# Binding a loop and its neighbouring helices on CutA

A tyrosine in a loop of the target marked this site, with an aromatic and acidic stretch of strand on one side and a helical surface on the other. The target was the divalent-cation tolerance protein CutA from Algiphilus, and the binder was a 72-residue minibinder. All structures and effects on binding were predicted by computer, and none was measured.

Target sequence: MSEPLIVLITATEAEAPSLAEALVERRLVACVNIVAPVRSVFRWEGHIESEAEALLVCKTDAGRYDALEVALPALHSYDVPECIAVSTDRALSAYTQWVTEESTPAEGAS

Starting binder: GNEEAYRKIEALEGRVKPTFQMEVLKRLEENEEGRDPEEIVEEAFEEFSRPSRGTSEFFEESFELMLEALRQ

Predicted complex (target, then binder):
Amino acid sequence: MSEPLIVLITATEAEAPSLAEALVERRLVACVNIVAPVRSVFRWEGHIESEAEALLVCKTDAGRYDALEVALPALHSYDVPECIAVSTDRALSAYTQWVTEESTPAEGAS
Amino acid sequence: GNEEAYRKIEALEGRVKPTFQMEVLKRLEENEEGRDPEEIVEEAFEEFSRPSRGTSEFFEESFELMLEALRQ
């Protein structure tokens, strides 16, 4: 039995709800928690930047990550979006089953 | 009017970034104050963007297609 993945994606606060809906609608993830505001601190073009963003905490089946990674650039407004998967050690069995079900393409769907 | 702008943006389905299209259509539908549709598209584009993250080519193309459609 594969354990679910937590996938961390960042976006602007304005885009985060639409992006979350698009990901769930396409069954790329089972659900998304949107945490906002999140303060991002990073180096860009030689300077330290500090900006407010939203953090999308996604849950998906381990087998769906490649599909998510391929789809994300067409859905996300950023040139190179943050998309980092974290494996989980243990999860409530019924929850894992639900995540797998909701992040699997419907039978016969293209 | 807002209805004409909505129809023009809606007609772009499949040719523009879907998250951006959905947001623009929502804002046009909620535009009781009669704001300029081009300003609505420009505002949404800026709010979806972060200069330090860059913008995807498809997102930029979507923005230009929307402005072009509204100007016809």
């Amino acid at each position: 039995m594969s354990e679910p993945l937590i996938v961390l994606i960042t976006a602007t606060e304005a885009e985060a709800p639409s992006l979350a809906e698009a990901l769930v609608e396409r069954r790329l993830v089972a659900c998304v928690n949107i945490v906002a505001p999140v303060r991002s601190v990073f180096r860009w073009e030689g300077h330290i930047e500090s900006e407010a963003e939203a953090l999308l905490v996604c849950k998906t089946d381990a087998g769906r990550y490649d599909a998510l990674e391929v789809a994300l650039p067409a859905l996300h407004s950023y040139d190179v979006p943050e998309c980092i998967a974290v494996s989980t050690d243990r999860a409530l069995s019924a929850y894992t089953q639900w995540v797998t079900e909701e992040s699997t393409p419907a039978e016969g769907a293209s | 009017g807002n209805e004409e702008a909505y129809r023009k943006i809606e007609a772009l389905e499949g040719r523009v970034k879907p998250t951006f299209q959905m947001e623009v259509l929502k804002r046009l539908e909620e535009n009781e104050e009669g704001r300029d549709p081009e300003e609505i598209v420009e505002e949404a584009f800026e709010e979806f963007s972060r200069p330090s993250r860059g913008t995807s080519e498809f997102f930029e193309e979507s923005f230009e297609l929307m402005l072009e459609a509204l100007r016809q």

In the starting model, the binder's loop around R50 to S56 lay along that tyrosine, target Y78, and the nearby strands, while binder K17 and T19 met the helical surface. Each variant was made from the running best and compared with it. Mutated positions always belong to the binder.

## The helical surface and the loop backbone

The T19→Y/G54→M variant showed far poorer predicted binding. T19, in the binder's second helix, had hydrogen-bonded to target E15 and the L75 backbone while resting against S18 and L19. G54, in the loop, had paired backbone to backbone with target D79. Both replacements were much larger, so crowding was plausible, but the variant could not be placed reliably and neither could be singled out.

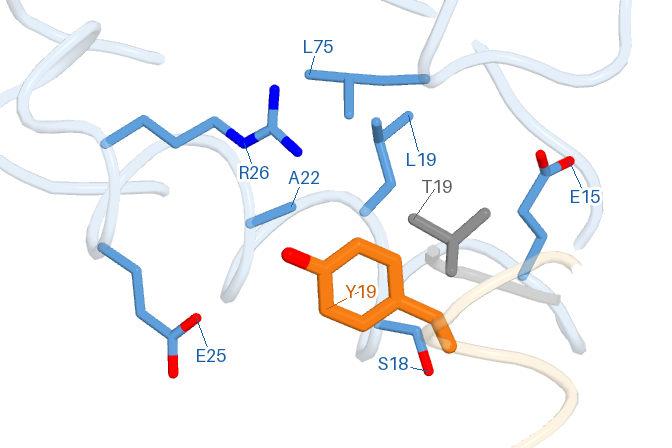
Binder T19→Y near target E15, S18, L19 and L75, with the old side chain in gray, the new one in orange and target residues in blue. Only one of the repeated predictions is pictured each time, with dashes for its possible hydrogen bonds; only those that persist from model to model count as bonds in the text.

Carrying E47→K/F58→N/F59→Y, the binder was predicted to underperform the running best by a wide margin. E47, in the third helix, had made a backbone hydrogen bond to target T12. In the fourth helix, F58 had grazed target A74 and F59 had leaned on S77. With a charge reversed and both rings altered, no trustworthy binding arrangement emerged to explain the loss.

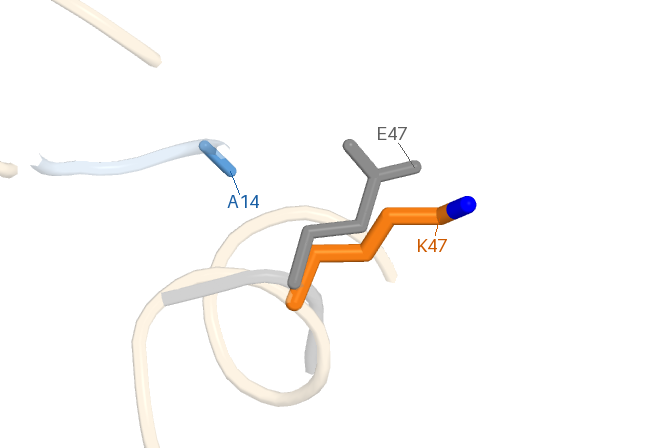
Binder E47→K beside target A14.

The G54→R/S56→R variant was assessed next, and its computed binding was weaker than that of the running best. These loop residues had paired their backbones with target D79 and S77, respectively. Such pairing needs a close approach, which long arginines may have hindered, although the variant's position was too uncertain to tell.

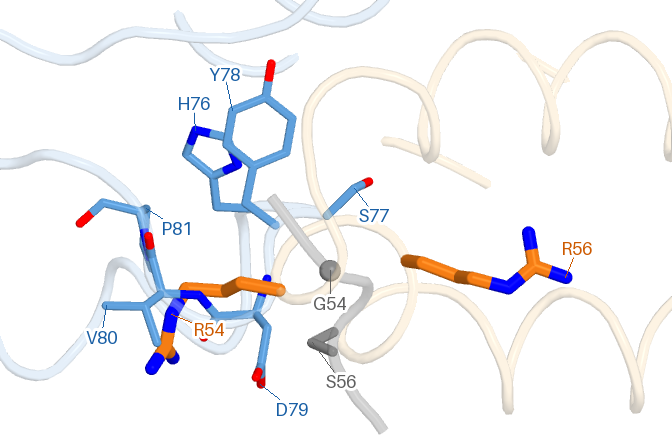
Binder G54→R/S56→R, overlaid on the earlier design's pose, along target H76 to P81.

When introduced alone, E47→R had essentially no effect on predicted binding. The backbone bond to target T12 survived, and the arginine added contact with A14. Elsewhere, binder F48 gained a backbone bond to target S77, while binder R53 lost its contact with Y78. Position 47 apparently tolerated charge reversal because its hydrogen bond did not involve the side chain. E47 was kept.

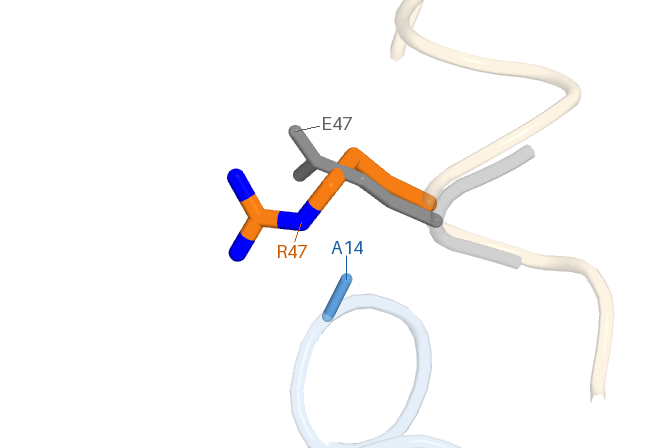
Binder E47→R next to target A14.

## Around the tyrosine and the acidic strand

R53→V/F59→V was unfavorable for modelled binding. Binder R53 had formed a salt bridge with target E53, lain against Y78 and paired its backbone with D79, while binder F59 had covered S77. A short, uncharged valine cannot make that salt bridge, and it offers less surface than a phenyl ring. Either change could have mattered, and no dependable pose was found.

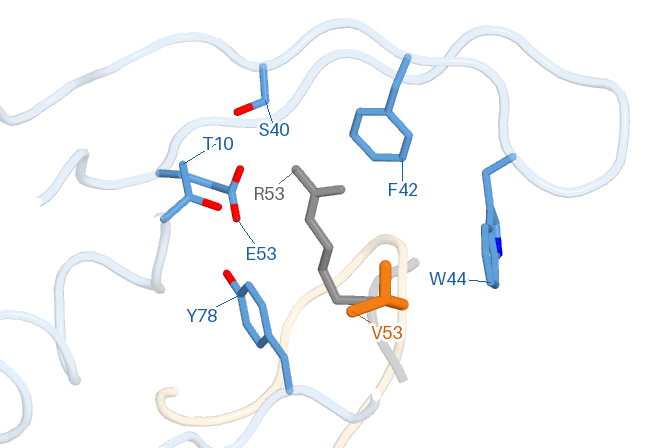
Binder R53→V, overlaid on the earlier design's pose, near target F42, W44, E53 and Y78.

In terms of predicted binding, R50→N was an improvement, and it became the running best. The loop arginine had formed a salt bridge with target E51, bonded to the A52 backbone and touched T12 and Y78. Asparagine kept the Y78 contact and hydrogen-bonded to E51. Binder P18 and F58 also settled against target L75 and A74. A compact amide may have let the whole binder sit better, outweighing the lost salt bridge.

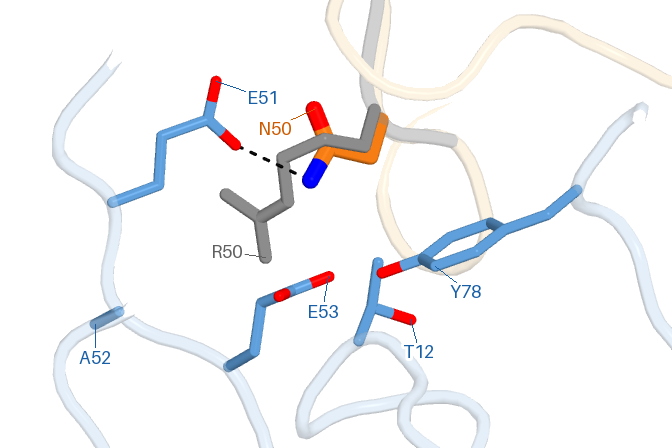
Binder R50→N among target T12, E51, E53 and Y78.

The E23→D/F48→L/F59→A variant showed poorer computed binding. Shortening E23, in the second helix, cost its hydrogen bond to target S18, and alanine at 59 scarcely reached S77. Leucine at 48, in the third helix, preserved the phenylalanine's contacts with target T12, A14 and E15 and added a backbone bond to S77. The contacts therefore pointed toward lost reach at 23 or 59, without proving either.

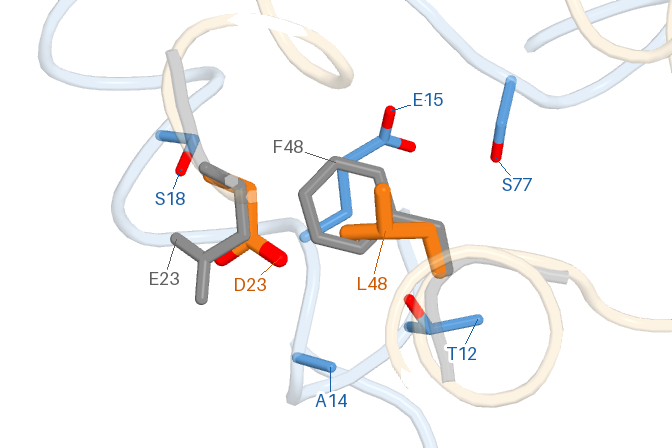
Binder F48→L and E23→D facing target A14, E15, S18 and S77.

With E47→A/R53→M, the binder was expected to underperform the running best. Alanine retained the backbone bond to target T12. Methionine lay against target F42 and Y78 as arginine had, but could not form the salt bridge to E53. Binder P18, E23 and F48 each lost a contact too. The missing charge at 53 was a likely contributor, suggesting that covering the rings was not enough.

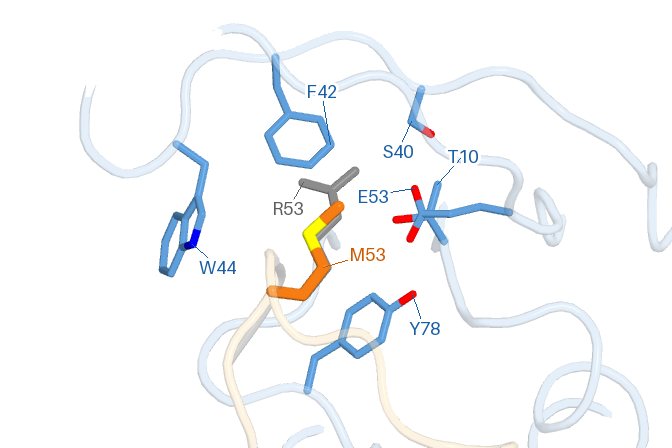
Binder R53→M near target F42, E53 and Y78.

## The second helix and its neighbours

For the T19→V/E23→N variant, predicted binding was stronger than that of the running best, and both mutations were carried forward. Valine gave up threonine's hydrogen bonds to target E15 and L75 but stayed nestled against S18, L19 and L75. Asparagine preserved the hydrogen bond from position 23 to target S18. Binder K17 and F58 lost some packing. Valine has nearly threonine's shape, and its nonpolar surface may have suited the leucines better, though its contribution was not isolated.

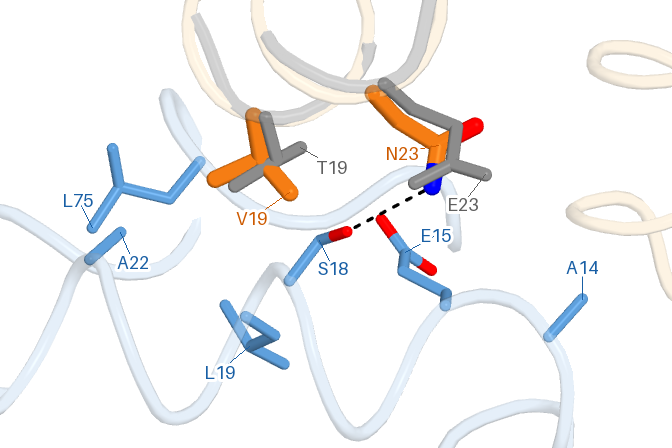
Binder T19→V and E23→N against target E15, S18, L19 and L75.

Introducing R27→E/F59→Y impaired modelled binding. R27, in the second helix, had only brushed target A14, and glutamate made no lasting contact. Tyrosine at 59 kept the S77 contact and added a hydrogen bond to target E15. However, the binder shifted, and its K17 lost the bonds to the backbone of target P73, A74 and H76. New contacts, including a salt bridge from binder R53 to target E51, apparently did not compensate.

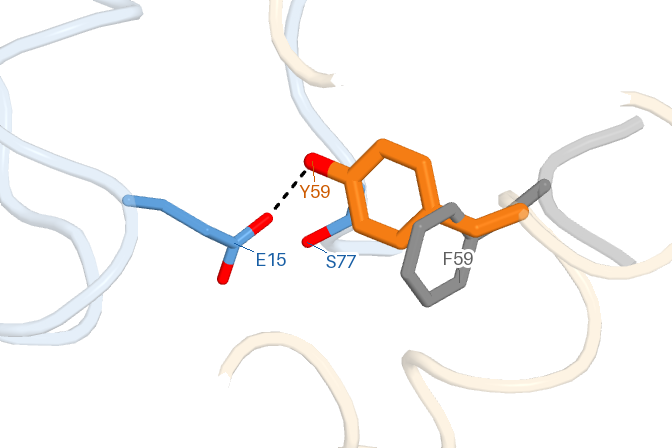
Binder F59→Y near target E15 and S77, with the old binder overlaid on the new pose.

## The strand and the first helix of the target

N50→Y/F58→Y was highly unfavorable for predicted binding. In the running best, binder N50 had hydrogen-bonded to target E51 and E53 and touched Y78. Tyrosine instead lay against target T12, E51 and A52, bonding to the A52 backbone. Position 58 remained only lightly in touch with target A74. The loss of the amide's bonds to the glutamates was thus the more likely cause.

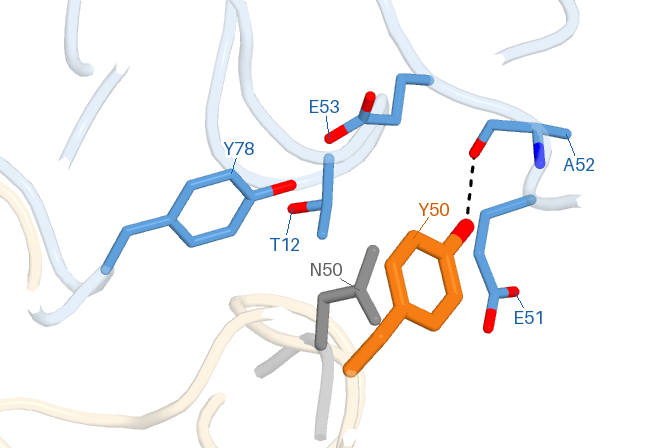
Binder N50→Y among target T12, E51, A52, E53 and Y78.

In computed binding, K17→I/N50→F/T55→R was a large step backward. K17, in the loop before the second helix, had hydrogen-bonded to the backbone of target P73, A74 and H76, whereas isoleucine merely rested on L75. Phenylalanine at 50 touched target T12 and E51 without hydrogen bonding. Loop position 55 stayed marginal, near target S77 and D79. Nonpolar groups had replaced donors at both 17 and 50, and either could explain the result.

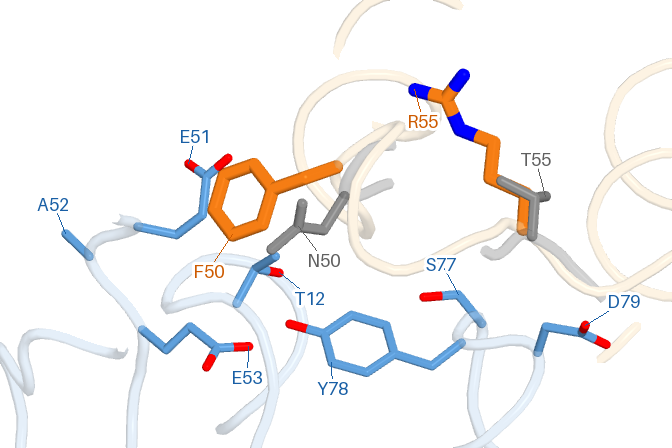
Binder N50→F and T55→R near target T12, E51, S77, Y78 and D79.

The E47→K/F48→Y variant showed much poorer predicted binding and could not be positioned with confidence. E47 had bonded to target T12, and F48 had made backbone bonds to T12 and S77 while covering A14 and E15. Since arginine had been tolerated at 47, positive charge alone seemed an unlikely cause. The added hydroxyl at 48 may have fitted badly, but lysine itself was not cleared.

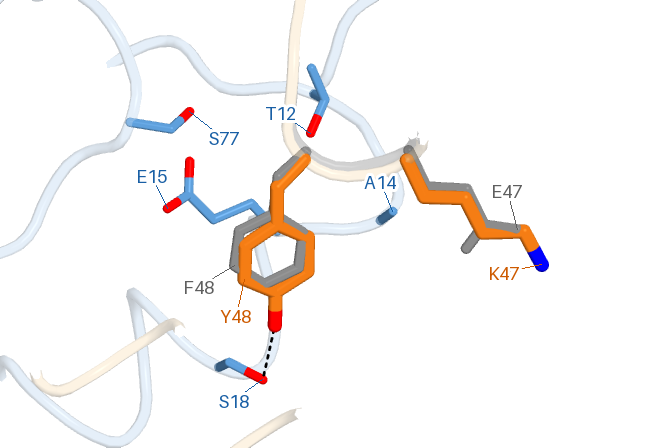
Binder F48→Y and E47→K near target T12, A14, E15 and S77.

The binder carrying R27→K/N50→E/S52→V fell far short of the running best in modelled binding. The change at 27, near target A14, was conservative. Glutamate at 50, however, brought negative charge to a position that had bonded to target E51 and E53, inviting repulsion. Branched valine replaced a loop serine that had bonded to target E51 beside F42 and W44. Without a reliable pose, both repulsion and crowding remained conjectures.

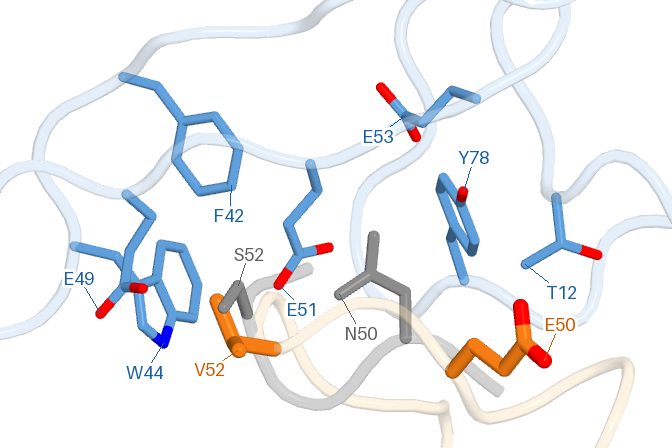
Binder S52→V and N50→E near target F42, W44, E51 and E53.

## The helix end and the aromatic patch

When the K17→E/P18→Y variant was assessed, its predicted binding was far weaker than that of the running best. Target P73, A74 and H76 lie around the end of a helix, where backbone carbonyls are typically free to accept hydrogen bonds. Glutamate could not donate to them as lysine had, and it hardly touched the target. Tyrosine at 18 kept proline's contact with target L75, reached A22 and bonded to E25, seemingly without making up the loss.

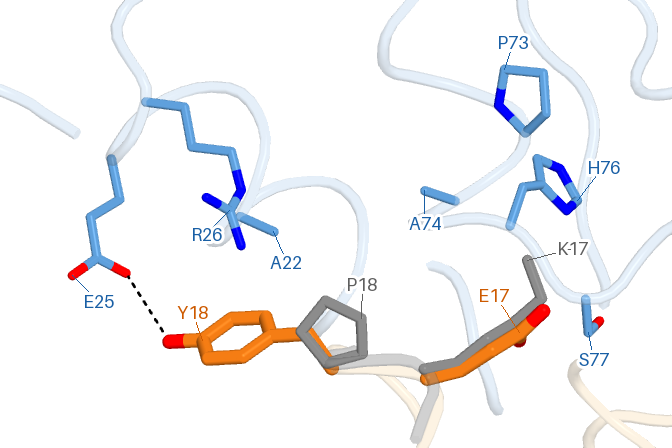
Binder K17→E and P18→Y near target A22, E25, A74 and H76.

On its own, K17→R severely impaired computed binding. Arginine kept the charge but lost lysine's backbone-directed bonds and only skimmed target A74. The binder shifted, gaining some contacts but separating its V19, N23 and E47 from target L75, S18 and T12, respectively. Positive charge was evidently insufficient here, and the size and geometry of the donor probably mattered.

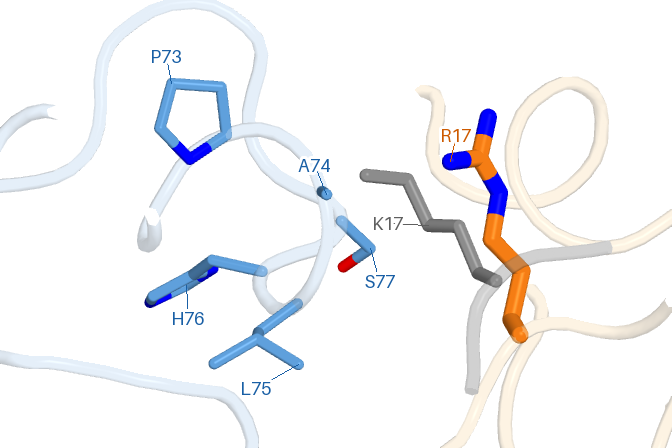
Binder K17→R beside target P73 to S77.

V19→M/R53→F/S56→F was strongly unfavorable for expected binding. Methionine lengthened the side chain lodged against target S18, L19 and L75. Phenylalanine at 53 removed the charge facing target E53, and the one at 56 added bulk where the backbone had paired with target S77. No credible pose resulted, so these possible costs could not be separated.

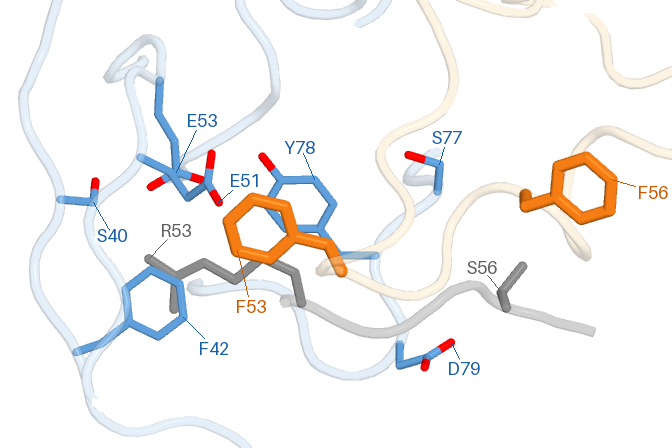
Binder R53→F and S56→F near target F42, E53, S77 and Y78.

In predicted binding, K17→N/N23→E/S52→G was an improvement, and it became the running best. Asparagine at 17 bonded to the backbone of target A74 and L75 and rested on L75, so a small neutral donor could also serve this helix end. The restored E23 still bonded to target S18. Glycine gave up serine's bond to target E51 and most contact with F42 and W44, while binder F58 regained target A74. Glycine may have relaxed the loop, but the contacts did not reveal which mutation produced the gain.

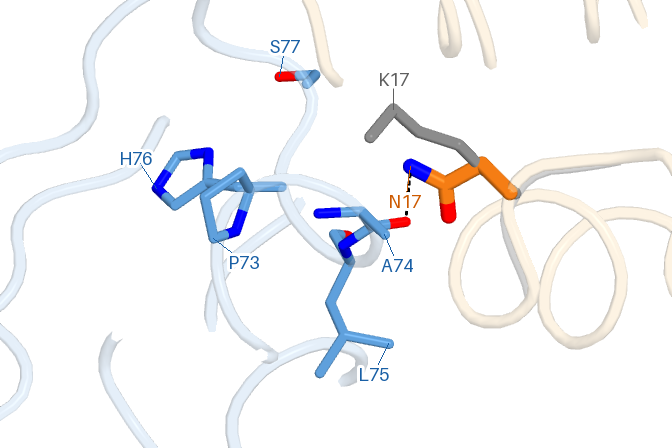
Binder K17→N beside target P73 to S77.

The E47→K/R53→N variant showed poorer predicted binding. Lysine kept the backbone bond to target T12. Asparagine at 53 still touched target Y78, but it lost F42 and exchanged the salt bridge with E53 for a hydrogen bond. Binder N50 gained a bond to target Y78. The result suggested that position 53 benefited from arginine's length and charge, although lysine at 47 may have contributed.

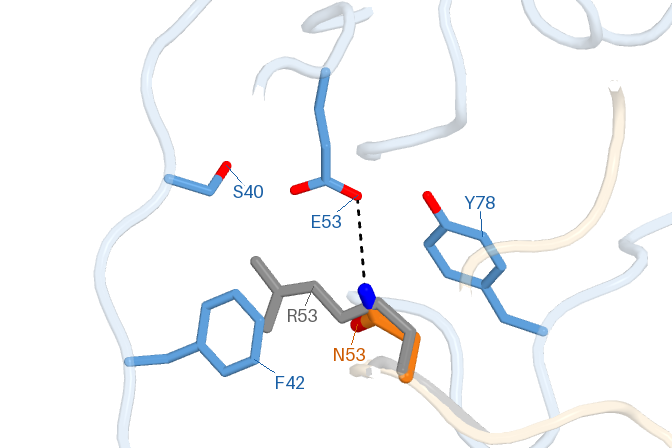
Binder R53→N near target F42, E53 and Y78.

## What the predictions favor

The best design overall was the K17→N/N23→E/S52→G variant, which differed from the start by K17→N/T19→V/R50→N/S52→G. Its predicted binding was far better than the starting binder's, and its interface was modelled with confidence.

Final binder: GNEEAYRKIEALEGRVNPVFQMEVLKRLEENEEGRDPEEIVEEAFEEFSNPGRGTSEFFEESFELMLEALRQ

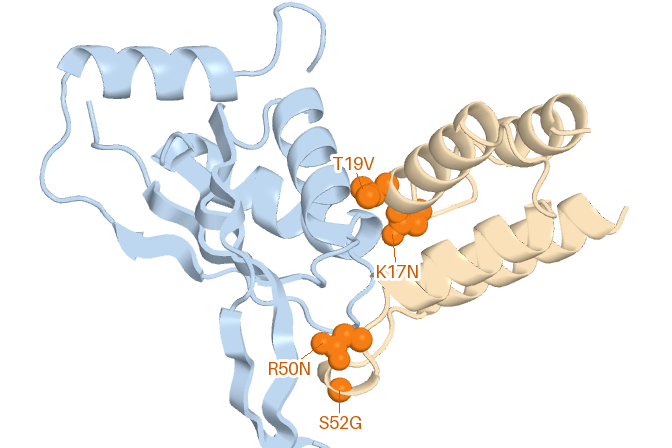
The final complex, with the target in pale blue, the binder in pale orange and the side chains that differ from the start as orange spheres.

Along the target's helices, the predictions favored asparagine or lysine at binder position 17 to donate hydrogen bonds to the backbone around target A74. They favored a compact valine at 19 against target L19 and L75, and glutamate or asparagine at 23 to bond with target S18. The best design also retained P18 on target L75, F48 over A14 and E15, F58 on A74 and F59 on S77.

Around target Y78, they favored a small amide at binder position 50 to bond with target E51 and E53, and arginine at 53 to combine ring contact with a salt bridge. Small residues at binder positions 52, 54 and 56 suited the loop, with the latter two pairing with the backbone of target D79 and S77. Binder position 47 worked through its backbone and accepted glutamate or arginine.

The clearest thing to avoid was arginine at binder position 17. Other cautions came from combined mutations and were less certain: acidic or nonpolar residues at 17, aromatic or acidic residues at 50, uncharged residues at 53, added bulk at 19, 54 or 56, and replacement of F48 or F59.